A nanobody against a GIY-YIG nuclease family protein: what each replacement does at the interface

The surface covered here belongs to a bacterial GIY-YIG nuclease family protein, and it has three parts. The first is a helical patch with R24, L27, S28, N31 and E32. The second is a strand running from F44 to Y49, greasy in places but carrying K45 and K47. The third is a set of loops contributing L10, K11, G33, T42 and P43. The binder is a nanobody, numbered sequentially along its chain. All structures here are modelled, and each candidate's effect on binding is judged by a model's confidence in the interface, not by experiment.

Target sequence: MYYLYVLKSLKDGKLYIGSTSDLRRRLSGHNEGKVQSTKTRTPFKLKYYEAYSAEKDTRRREAALKKDGRVPAQLKKRLSESLQ

Starting nanobody: QVKLEESGGGLVQAGRSLRLSCAASEHFSRYSAIGWFRQAPGKERESVAVIITSTGRKSYADSVKGRFTISRDNAKKTLYLQMNSLKPEDTAVYYCAAWDQFTVDDDSWGQGTQVTVSS

Predicted complex (target, then binder):
Amino acid sequence: MYYLYVLKSLKDGKLYIGSTSDLRRRLSGHNEGKVQSTKTRTPFKLKYYEAYSAEKDTRRREAALKKDGRVPAQLKKRLSESLQ
Amino acid sequence: QVKLEESGGGLVQAGRSLRLSCAASEHFSRYSAIGWFRQAPGKERESVAVIITSTGRKSYADSVKGRFTISRDNAKKTLYLQMNSLKPEDTAVYYCAAWDQFTVDDDSWGQGTQVTVSS
Repeated sequence: MYYLYVLKSLKDGKLYIGSTSDLRRRLSGHNEGKVQSTKTRTPFKLKYYEAYSAEKDTRRREAALKKDGRVPAQLKKRLSESLQ
Repeated sequence: QVKLEESGGGLVQAGRSLRLSCAASEHFSRYSAIGWFRQAPGKERESVAVIITSTGRKSYADSVKGRFTISRDNAKKTLYLQMNSLKPEDTAVYYCAAWDQFTVDDDSWGQGTQVTVSS
């Protein structure tokens, strides 16, 4: 399984979107400061994830959410309770 | 699920200090993170300070860095927030929380304690 995931930074309150084949190891990596792109924004809380059987579907979904500001806003609307 | 109870809130003049306590029913090692959050009227709840339990690493919101100190006493199962140089902007309900970083819906929260900072 491949995962698209949404984290909320507890430092700045903003979201981070990523993908991984090992969600537990990746989350530990973020919060232990081992991920270069997020180490200044630690710690994070997991707020949402999606699972796909194909890696390409996961990466396509991740790319779509990162390219379109409207897609993140629509996601925030759908997840209004989860993202609090 | 852990039971959390905050205490130490109240009315205080700007520039002064308060210390919040959070008593837990279980040892903190059961959770991957513990911390303090706050919510001011009309605003979203925000993180104030967090401890990662496995490493002891502490993180602070930029707005409180240098003024607030988070600490814990594992033997007493108690989490503390020392709040120095308080400002009116710190007025909020303060919540203690414990969670596992690997779940999305199993956070434990206290009932909150009101902190009011007057000028």

In the starting model, the binder's framework residues F37 and S47 pack on the target's L10. In CDR2, V50 meets P43 and R57 meets E32. CDR3 does the rest: W99 packs on L10 and K45, Q101 hydrogen-bonds to N31, F102 covers R24 and L27, V104 lies on L46, K47 and Y49, and D107 forms a salt bridge with K45. This is the first current lead.

The first candidate is I52V/D107Y. I52, in CDR2, has no steady contact with the target, while D107, late in CDR3, pairs with K45. The candidate is predicted to weaken binding, so the current lead stays. The model gives no reliable placement for the new side chains. A likely factor is that tyrosine has no negative charge to offer K45.

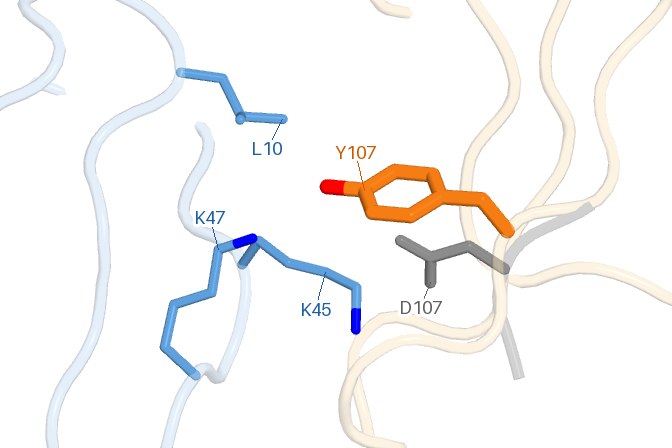
Close-up of D107Y near target residues L10, K45 and K47, with the old side chain in gray, the new one in orange and the target in blue. Throughout, dashed lines are the polar contacts of just the one model drawn; the text counts only contacts that most of the models share.

Next comes R57K/S59K/D107S. In CDR2, R57 packs on E32 and its side chain hydrogen-bonds to that residue's backbone, while S59 only grazes T42 and P43. D107 holds its salt bridge with K45. Binding is predicted to diminish, and the lead is unchanged. The new contacts cannot be read with confidence. The loss of the charge pair with K45 may contribute, but three replacements together leave the cause open.

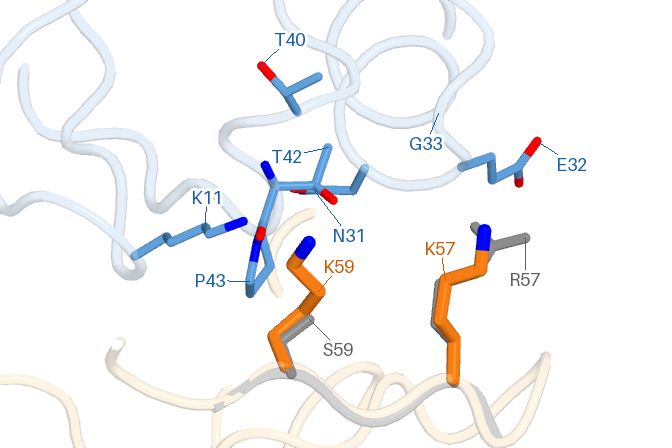
Close-up of S59K and R57K, laid onto the earlier design's pose, near target residues K11, N31, E32, G33, T40, T42 and P43.

V104A/D107H stays within CDR3. V104 packs on the target strand at L46, K47 and Y49, and D107 again pairs with K45. This candidate too is predicted to weaken binding and is not carried forward. Its interface is not modelled clearly enough to list contacts. Alanine is smaller than valine, so it probably covers less of the strand, though the change at 107 may matter as well.

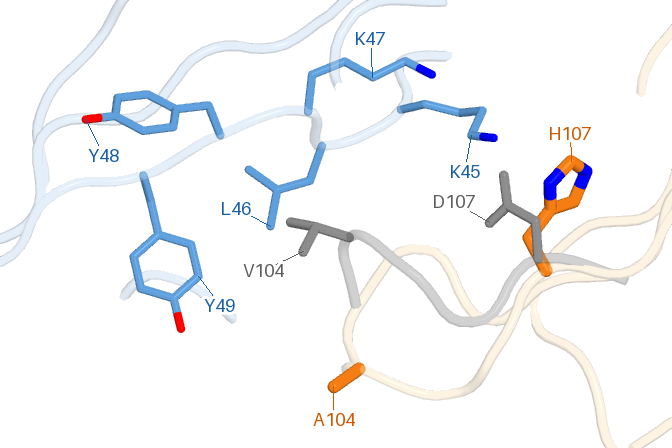
Close-up of V104A and D107H, laid onto the earlier design's pose, near target residues K45, L46, K47, Y48 and Y49.

V50A/T103N/D107E touches both loops. V50 packs on P43, T103 has only a marginal contact with L46, and D107 pairs with K45. The computed effect is weaker binding, and the current lead holds. No trustworthy pose shows where the new side chains go. Glutamate keeps the negative charge, so lost charge cannot be the explanation; the smaller alanine at 50 may give P43 less cover.

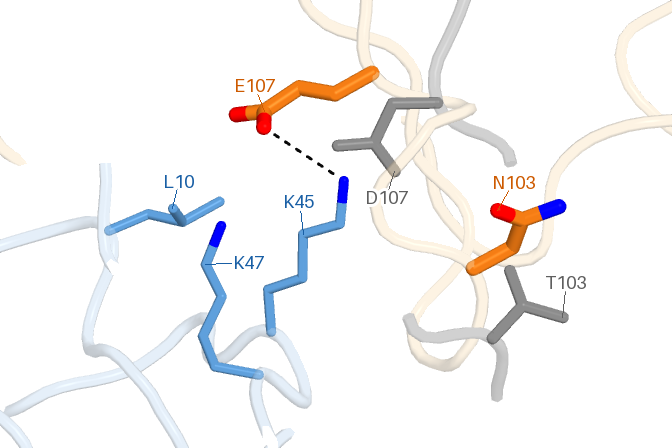
Close-up of D107E and T103N near target residues L10, K45 and K47.

In R57D/V104L, the R57 that reaches E32 becomes an acid, and the V104 that rests on L46, K47 and Y49 becomes a longer aliphatic residue. Predicted binding diminishes, and the lead remains as it was. The new contacts are uncertain. Aspartate would put a negative charge near the target's E32, a plausible source of repulsion, but the pair does not show what leucine does alone.

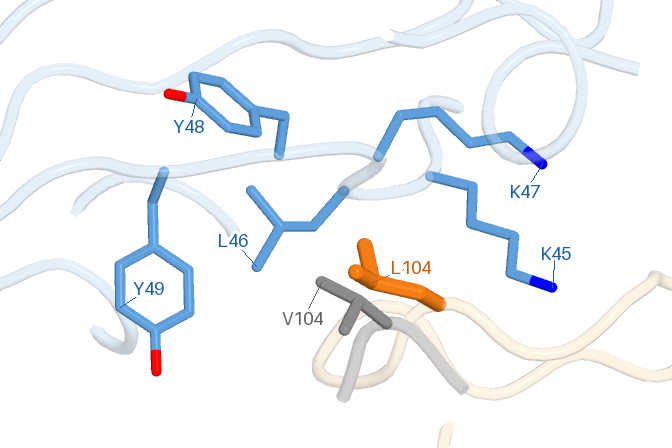
Close-up of V104L near target residues K45, L46, K47, Y48 and Y49.

F102H/T103S tests the middle of CDR3. F102 packs on R24 and L27 of the target helix, and T103 makes slight contact with L46. Predicted binding is essentially unchanged, and the current lead keeps F102 and T103. Here the pose is clear: H102 still packs on R24 and L27 and adds hydrogen bonds to R24, its backbone and S28, while S103 touches L46 as lightly as before. The polar gains may be offset by the loss of phenylalanine's greasier ring.

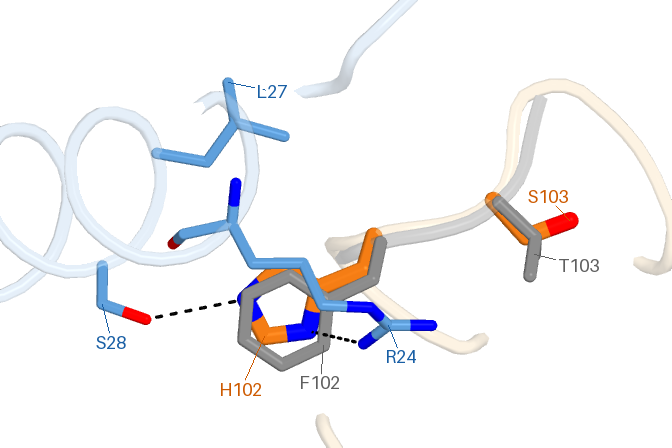
Close-up of F102H and T103S near target residues R24, L27 and S28.

I52F/R57Y/V104L changes a residue with no steady contact, the arginine at E32, and the valine on the strand. It is predicted to strengthen binding and becomes the current lead. F52 now packs on N31 and P43, Y57 on N31 and E32, and L104 on L46, K47, Y48 and Y49. T55 gains a hydrogen bond to E32, while V50 loses P43 and W99 loses L10. The likely benefit is broader packing from two aromatic rings and a larger aliphatic chain, though their shares cannot be separated.

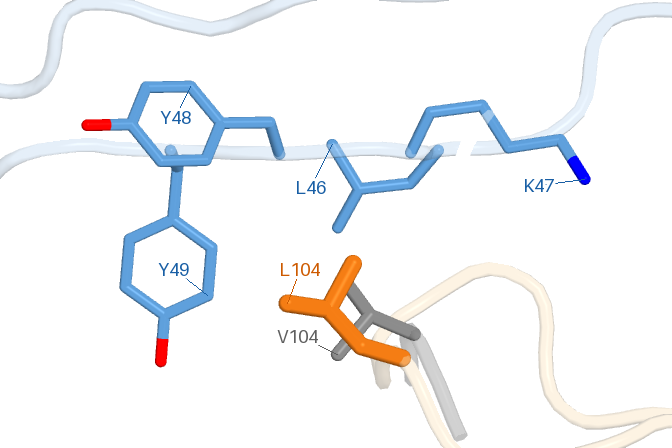
Close-up of V104L near target residues L46, K47, Y48 and Y49.

Y57K/F102K places lysine at two aromatic positions: Y57, against N31 and E32, and F102, against R24 and L27. The candidate is predicted to weaken binding greatly, so the lead stays. The model settles on no dependable pose. At 102, a positive charge beside the target's R24 is probably unwelcome, but the pair does not isolate that effect.

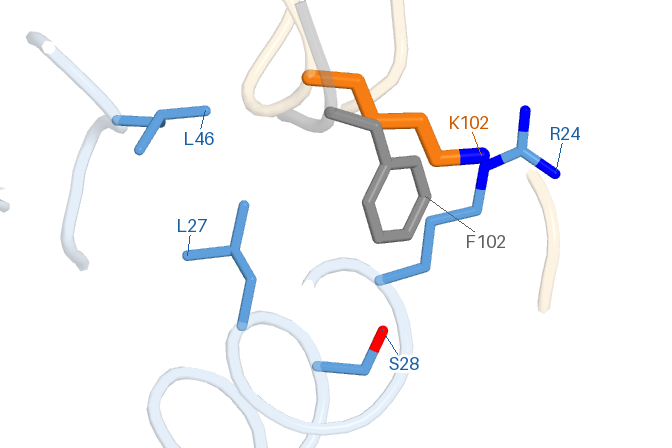
Close-up of F102K near target residues R24, L27, S28 and L46.

W99Y is a single replacement in CDR3, where W99 now packs on K45 alone. It is predicted to weaken binding, and the current lead keeps its tryptophan. Because nothing else changes, the effect belongs to this replacement in this background. With no confident placement for Y99, the contacts do not explain it.

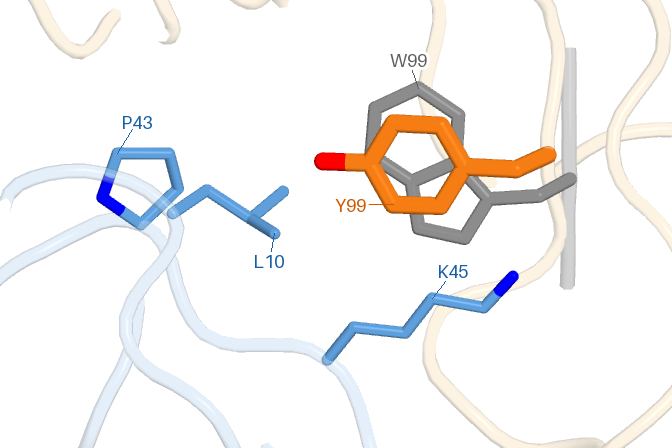
Close-up of W99Y near target residues L10, P43 and K45.

W99Y/Q101E/L104P makes the same change at 99 and adds two more. Q101 hydrogen-bonds to N31, and L104 covers L46, K47, Y48 and Y49. Binding is again predicted to weaken, and the lead is kept. The altered loop has no clear modelled position. W99Y alone already lowers the prediction in this background; proline, which is rigid and smaller than leucine, may add to the problem.

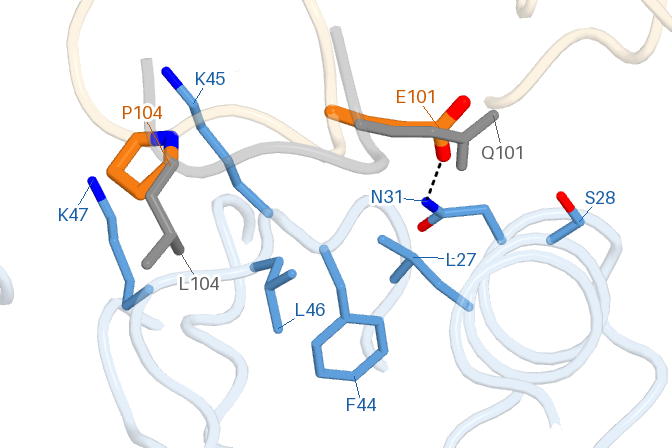
Close-up of Q101E and L104P near target residues L27, S28, N31, F44, K45, L46 and K47.

T55S/D106E pairs a CDR2 residue that hydrogen-bonds to E32 with a CDR3 residue that has no steady target contact. The candidate is predicted to boost binding and is the new current lead. S55 keeps the hydrogen bond and also packs on E32, while E106 still makes no steady contact. Elsewhere, S59 gains a hydrogen bond to T42, L104 loses Y48, and K65 comes near the like-charged K11. The smaller serine may allow a closer fit at E32, but the two replacements are not separated.

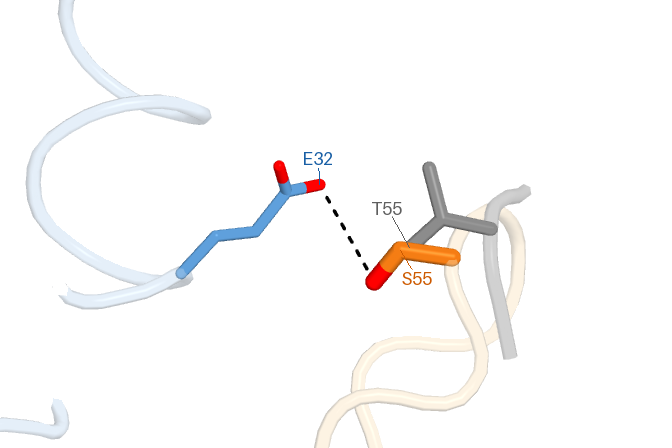
Close-up of T55S near target residue E32.

F52M/S59N works on CDR2. F52 packs on N31 and P43, and S59 packs on T42 while hydrogen-bonding to both its side chain and its backbone. Binding is predicted to diminish, and the lead is retained. M52 keeps N31 but loses P43, and N59 loses the bond to T42's backbone. W99 regains L10, and K65 moves away from K11. The lost contacts in CDR2 probably outweigh these changes.

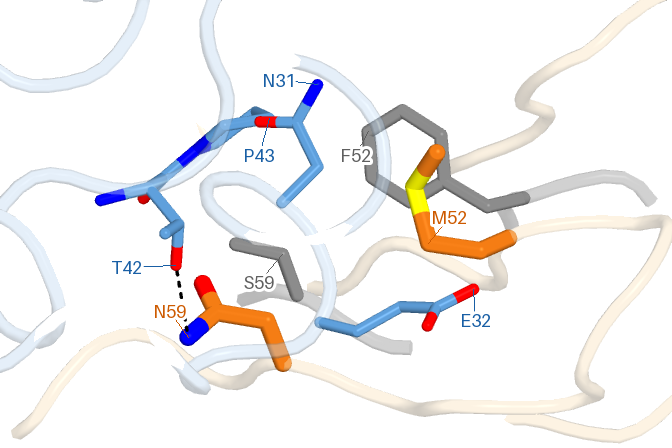
Close-up of S59N and F52M near target residues N31, E32, T42 and P43.

F52I/S59K returns to the same two residues, with the same contacts at stake. This time the predicted weakening is large, and the current lead is unchanged. The new side chains have no confident pose. Lysine adds positive charge close to a surface that already has K11, which may be part of the reason; isoleucine also gives up the aromatic ring.

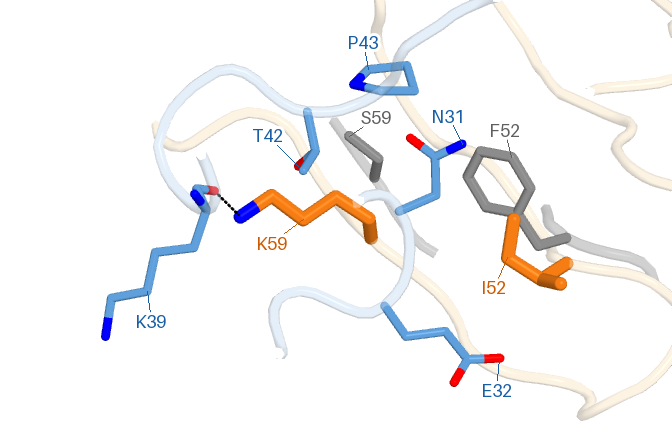
Close-up of S59K and F52I near target residues N31, E32, K39, T42 and P43.

Y57F/L104Q removes a hydroxyl from the ring on N31 and E32 and swaps the leucine on L46, K47 and Y49 for a polar residue. It is predicted to weaken binding and is set aside. F57 keeps both of its neighbors. Q104 no longer packs on the strand, though its side chain hydrogen-bonds to the backbone of L46, and K65 is no longer close to K11. The lost packing at 104 is the likelier cause, although 57 is not ruled out.

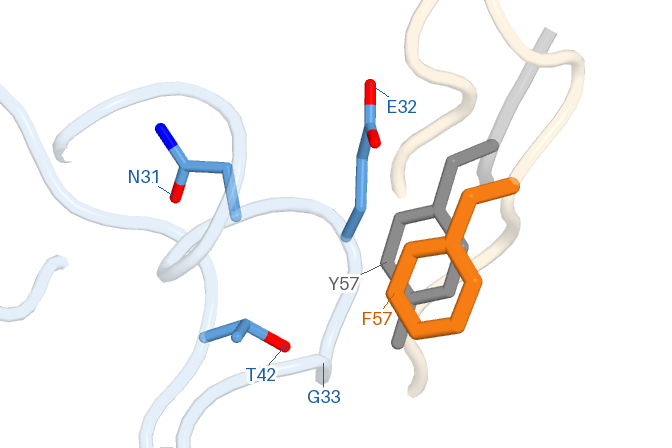
Close-up of Y57F near target residues N31, E32, G33 and T42.

D105G removes a CDR3 side chain that makes only passing contact with K45. Predicted binding hardly moves, and the lead keeps D105. G105 has no steady target contact, and K65 again sits away from K11. As the old side chain did little at the interface, a small effect is unsurprising.

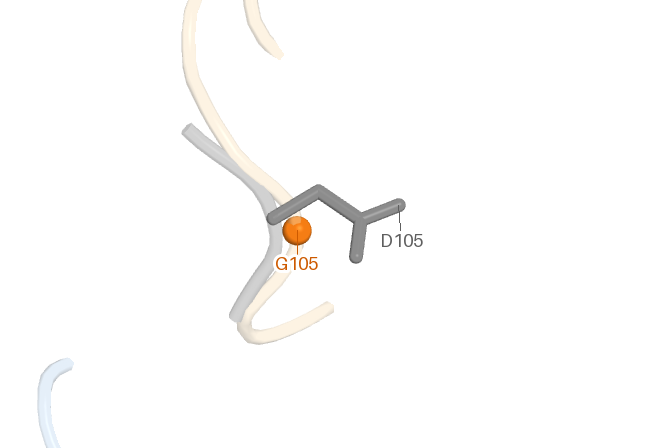
Close-up of D105G, where no target residue is close enough to be drawn.

S59G/F102L affects S59, with its packing and hydrogen bonds at T42, and F102, on R24 and L27. The candidate is predicted to weaken binding severely, and the lead does not change. No contacts can be assigned reliably. Glycine has no side chain to replace serine's hydrogen bonds, and leucine has no aromatic ring; which loss matters more is unknown.

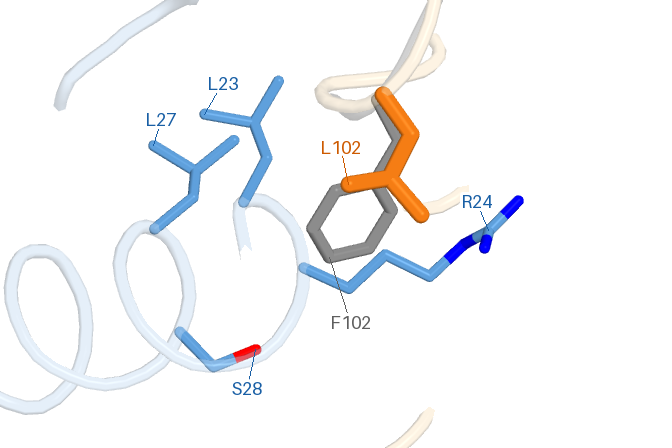
Close-up of F102L near target residues L23, R24, L27 and S28.

Y31S/W99Y combines a CDR1 residue that has no steady target contact with W99, which now only skims L10 and K45. It is predicted to strengthen binding and becomes the current lead. Y99 packs on L10, F44 and K45, and its side chain hydrogen-bonds to the backbone of F44; S47 also gains P43. Tyrosine probably helps by combining a packing ring with a hydroxyl. Yet W99Y was unfavorable in an earlier lead, so its value depends on its surroundings, and the role of Y31S is unresolved.

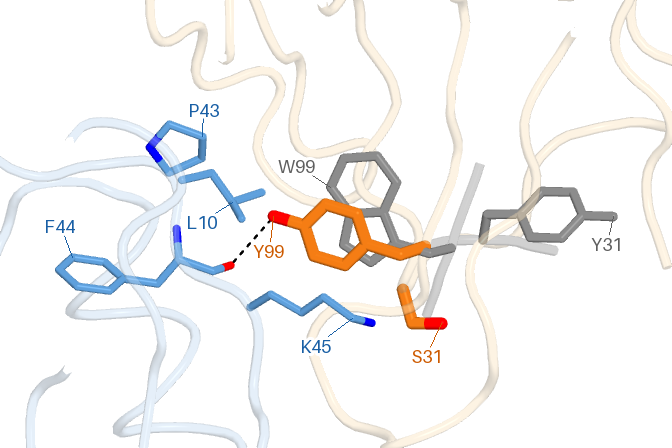
Close-up of W99Y and Y31S near target residues L10, P43, F44 and K45.

Q101T/F102W changes neighbors in CDR3: Q101, hydrogen-bonded to N31, and F102, packed on R24 and L27. Predicted binding falls sharply, and the lead stands. The resulting pose is unclear. Threonine is shorter than glutamine and may not reach N31, while tryptophan is bulkier than phenylalanine; either could be at fault.

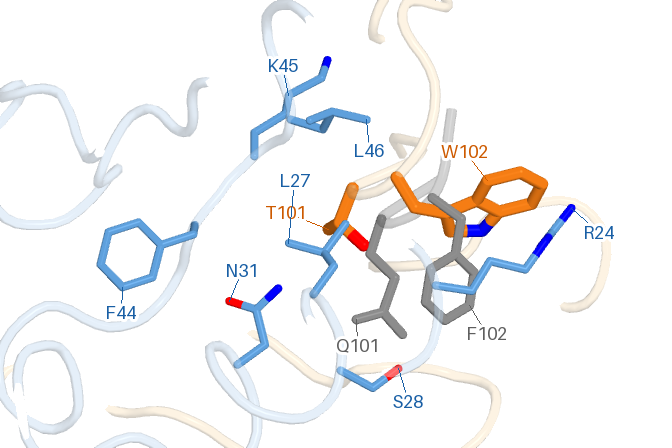
Close-up of F102W and Q101T near target residues R24, L27, S28, N31, F44, K45 and L46.

D107S, made alone, removes the acid that packs on K45 and forms a salt bridge with it. The candidate is predicted to boost binding and becomes the current lead. S107 merely brushes K45, so the local contacts do not explain the gain. Elsewhere, S47 forms a backbone-to-backbone hydrogen bond with L10, and L104 packs on Y48 again; these contacts may compensate for the lost charge pair.

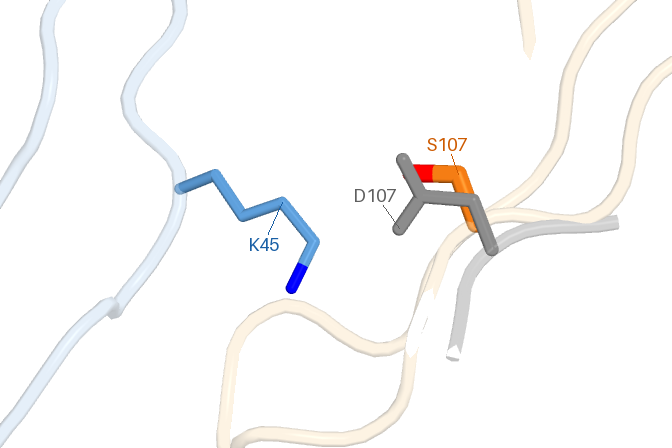
Close-up of D107S near target residue K45.

This last lead is the best design overall, with a computed interface far stronger than the start's. It carries Y31S, I52F, T55S, R57Y, W99Y, V104L, D106E and D107S.

Final nanobody: QVKLEESGGGLVQAGRSLRLSCAASEHFSRSSAIGWFRQAPGKERESVAVIFTSSGYKSYADSVKGRFTISRDNAKKTLYLQMNSLKPEDTAVYYCAAYDQFTLDESSWGQGTQVTVSS

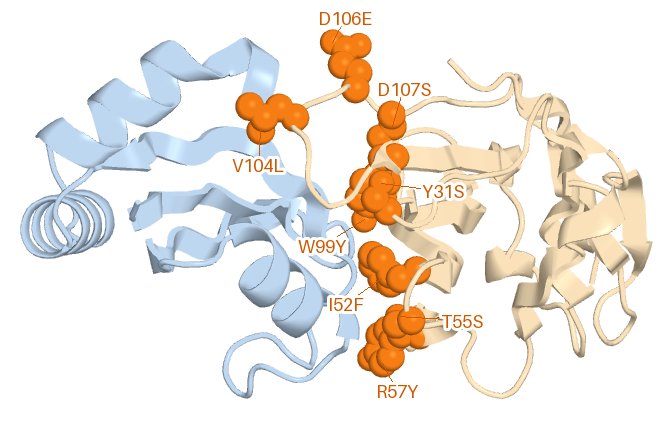
The whole final complex, with the target in pale blue, the binder in pale orange and the side chains that differ from the start shown as orange spheres.

Taken together, the predictions favor a binder that meets the helical patch with aromatic and small polar side chains. Position 102 wants phenylalanine on R24 and L27. Histidine is about as good in a pair, while lysine, leucine and tryptophan all appear in strongly weakened pairs. Glutamine at 101 suits N31; glutamate and threonine occur only in weakened combinations. In CDR2, phenylalanine at 52 and tyrosine at 57 give broad packing around N31, P43 and E32, though they arrived together with V104L. Serine at 55 fits beside E32, with its share of the gain unproven.

At T42, position 59 favors a small hydroxyl side chain: lysine, asparagine and glycine all came in weakened sets. On the strand, position 104 favors leucine, and alanine, glutamine and proline there are best avoided, though none was tested alone. Tyrosine at 99 suits L10, F44 and K45 in the final setting but not in an earlier one. At 107, the salt bridge to K45 is dispensable in the final background, where serine alone improves the prediction; the same serine sat in a weakened set earlier. The side chain at 105 matters little. The broad cautions are to avoid extra positive charge near R24 and K11, to keep the greasy cover over the strand, and to retest a replacement when its surroundings change.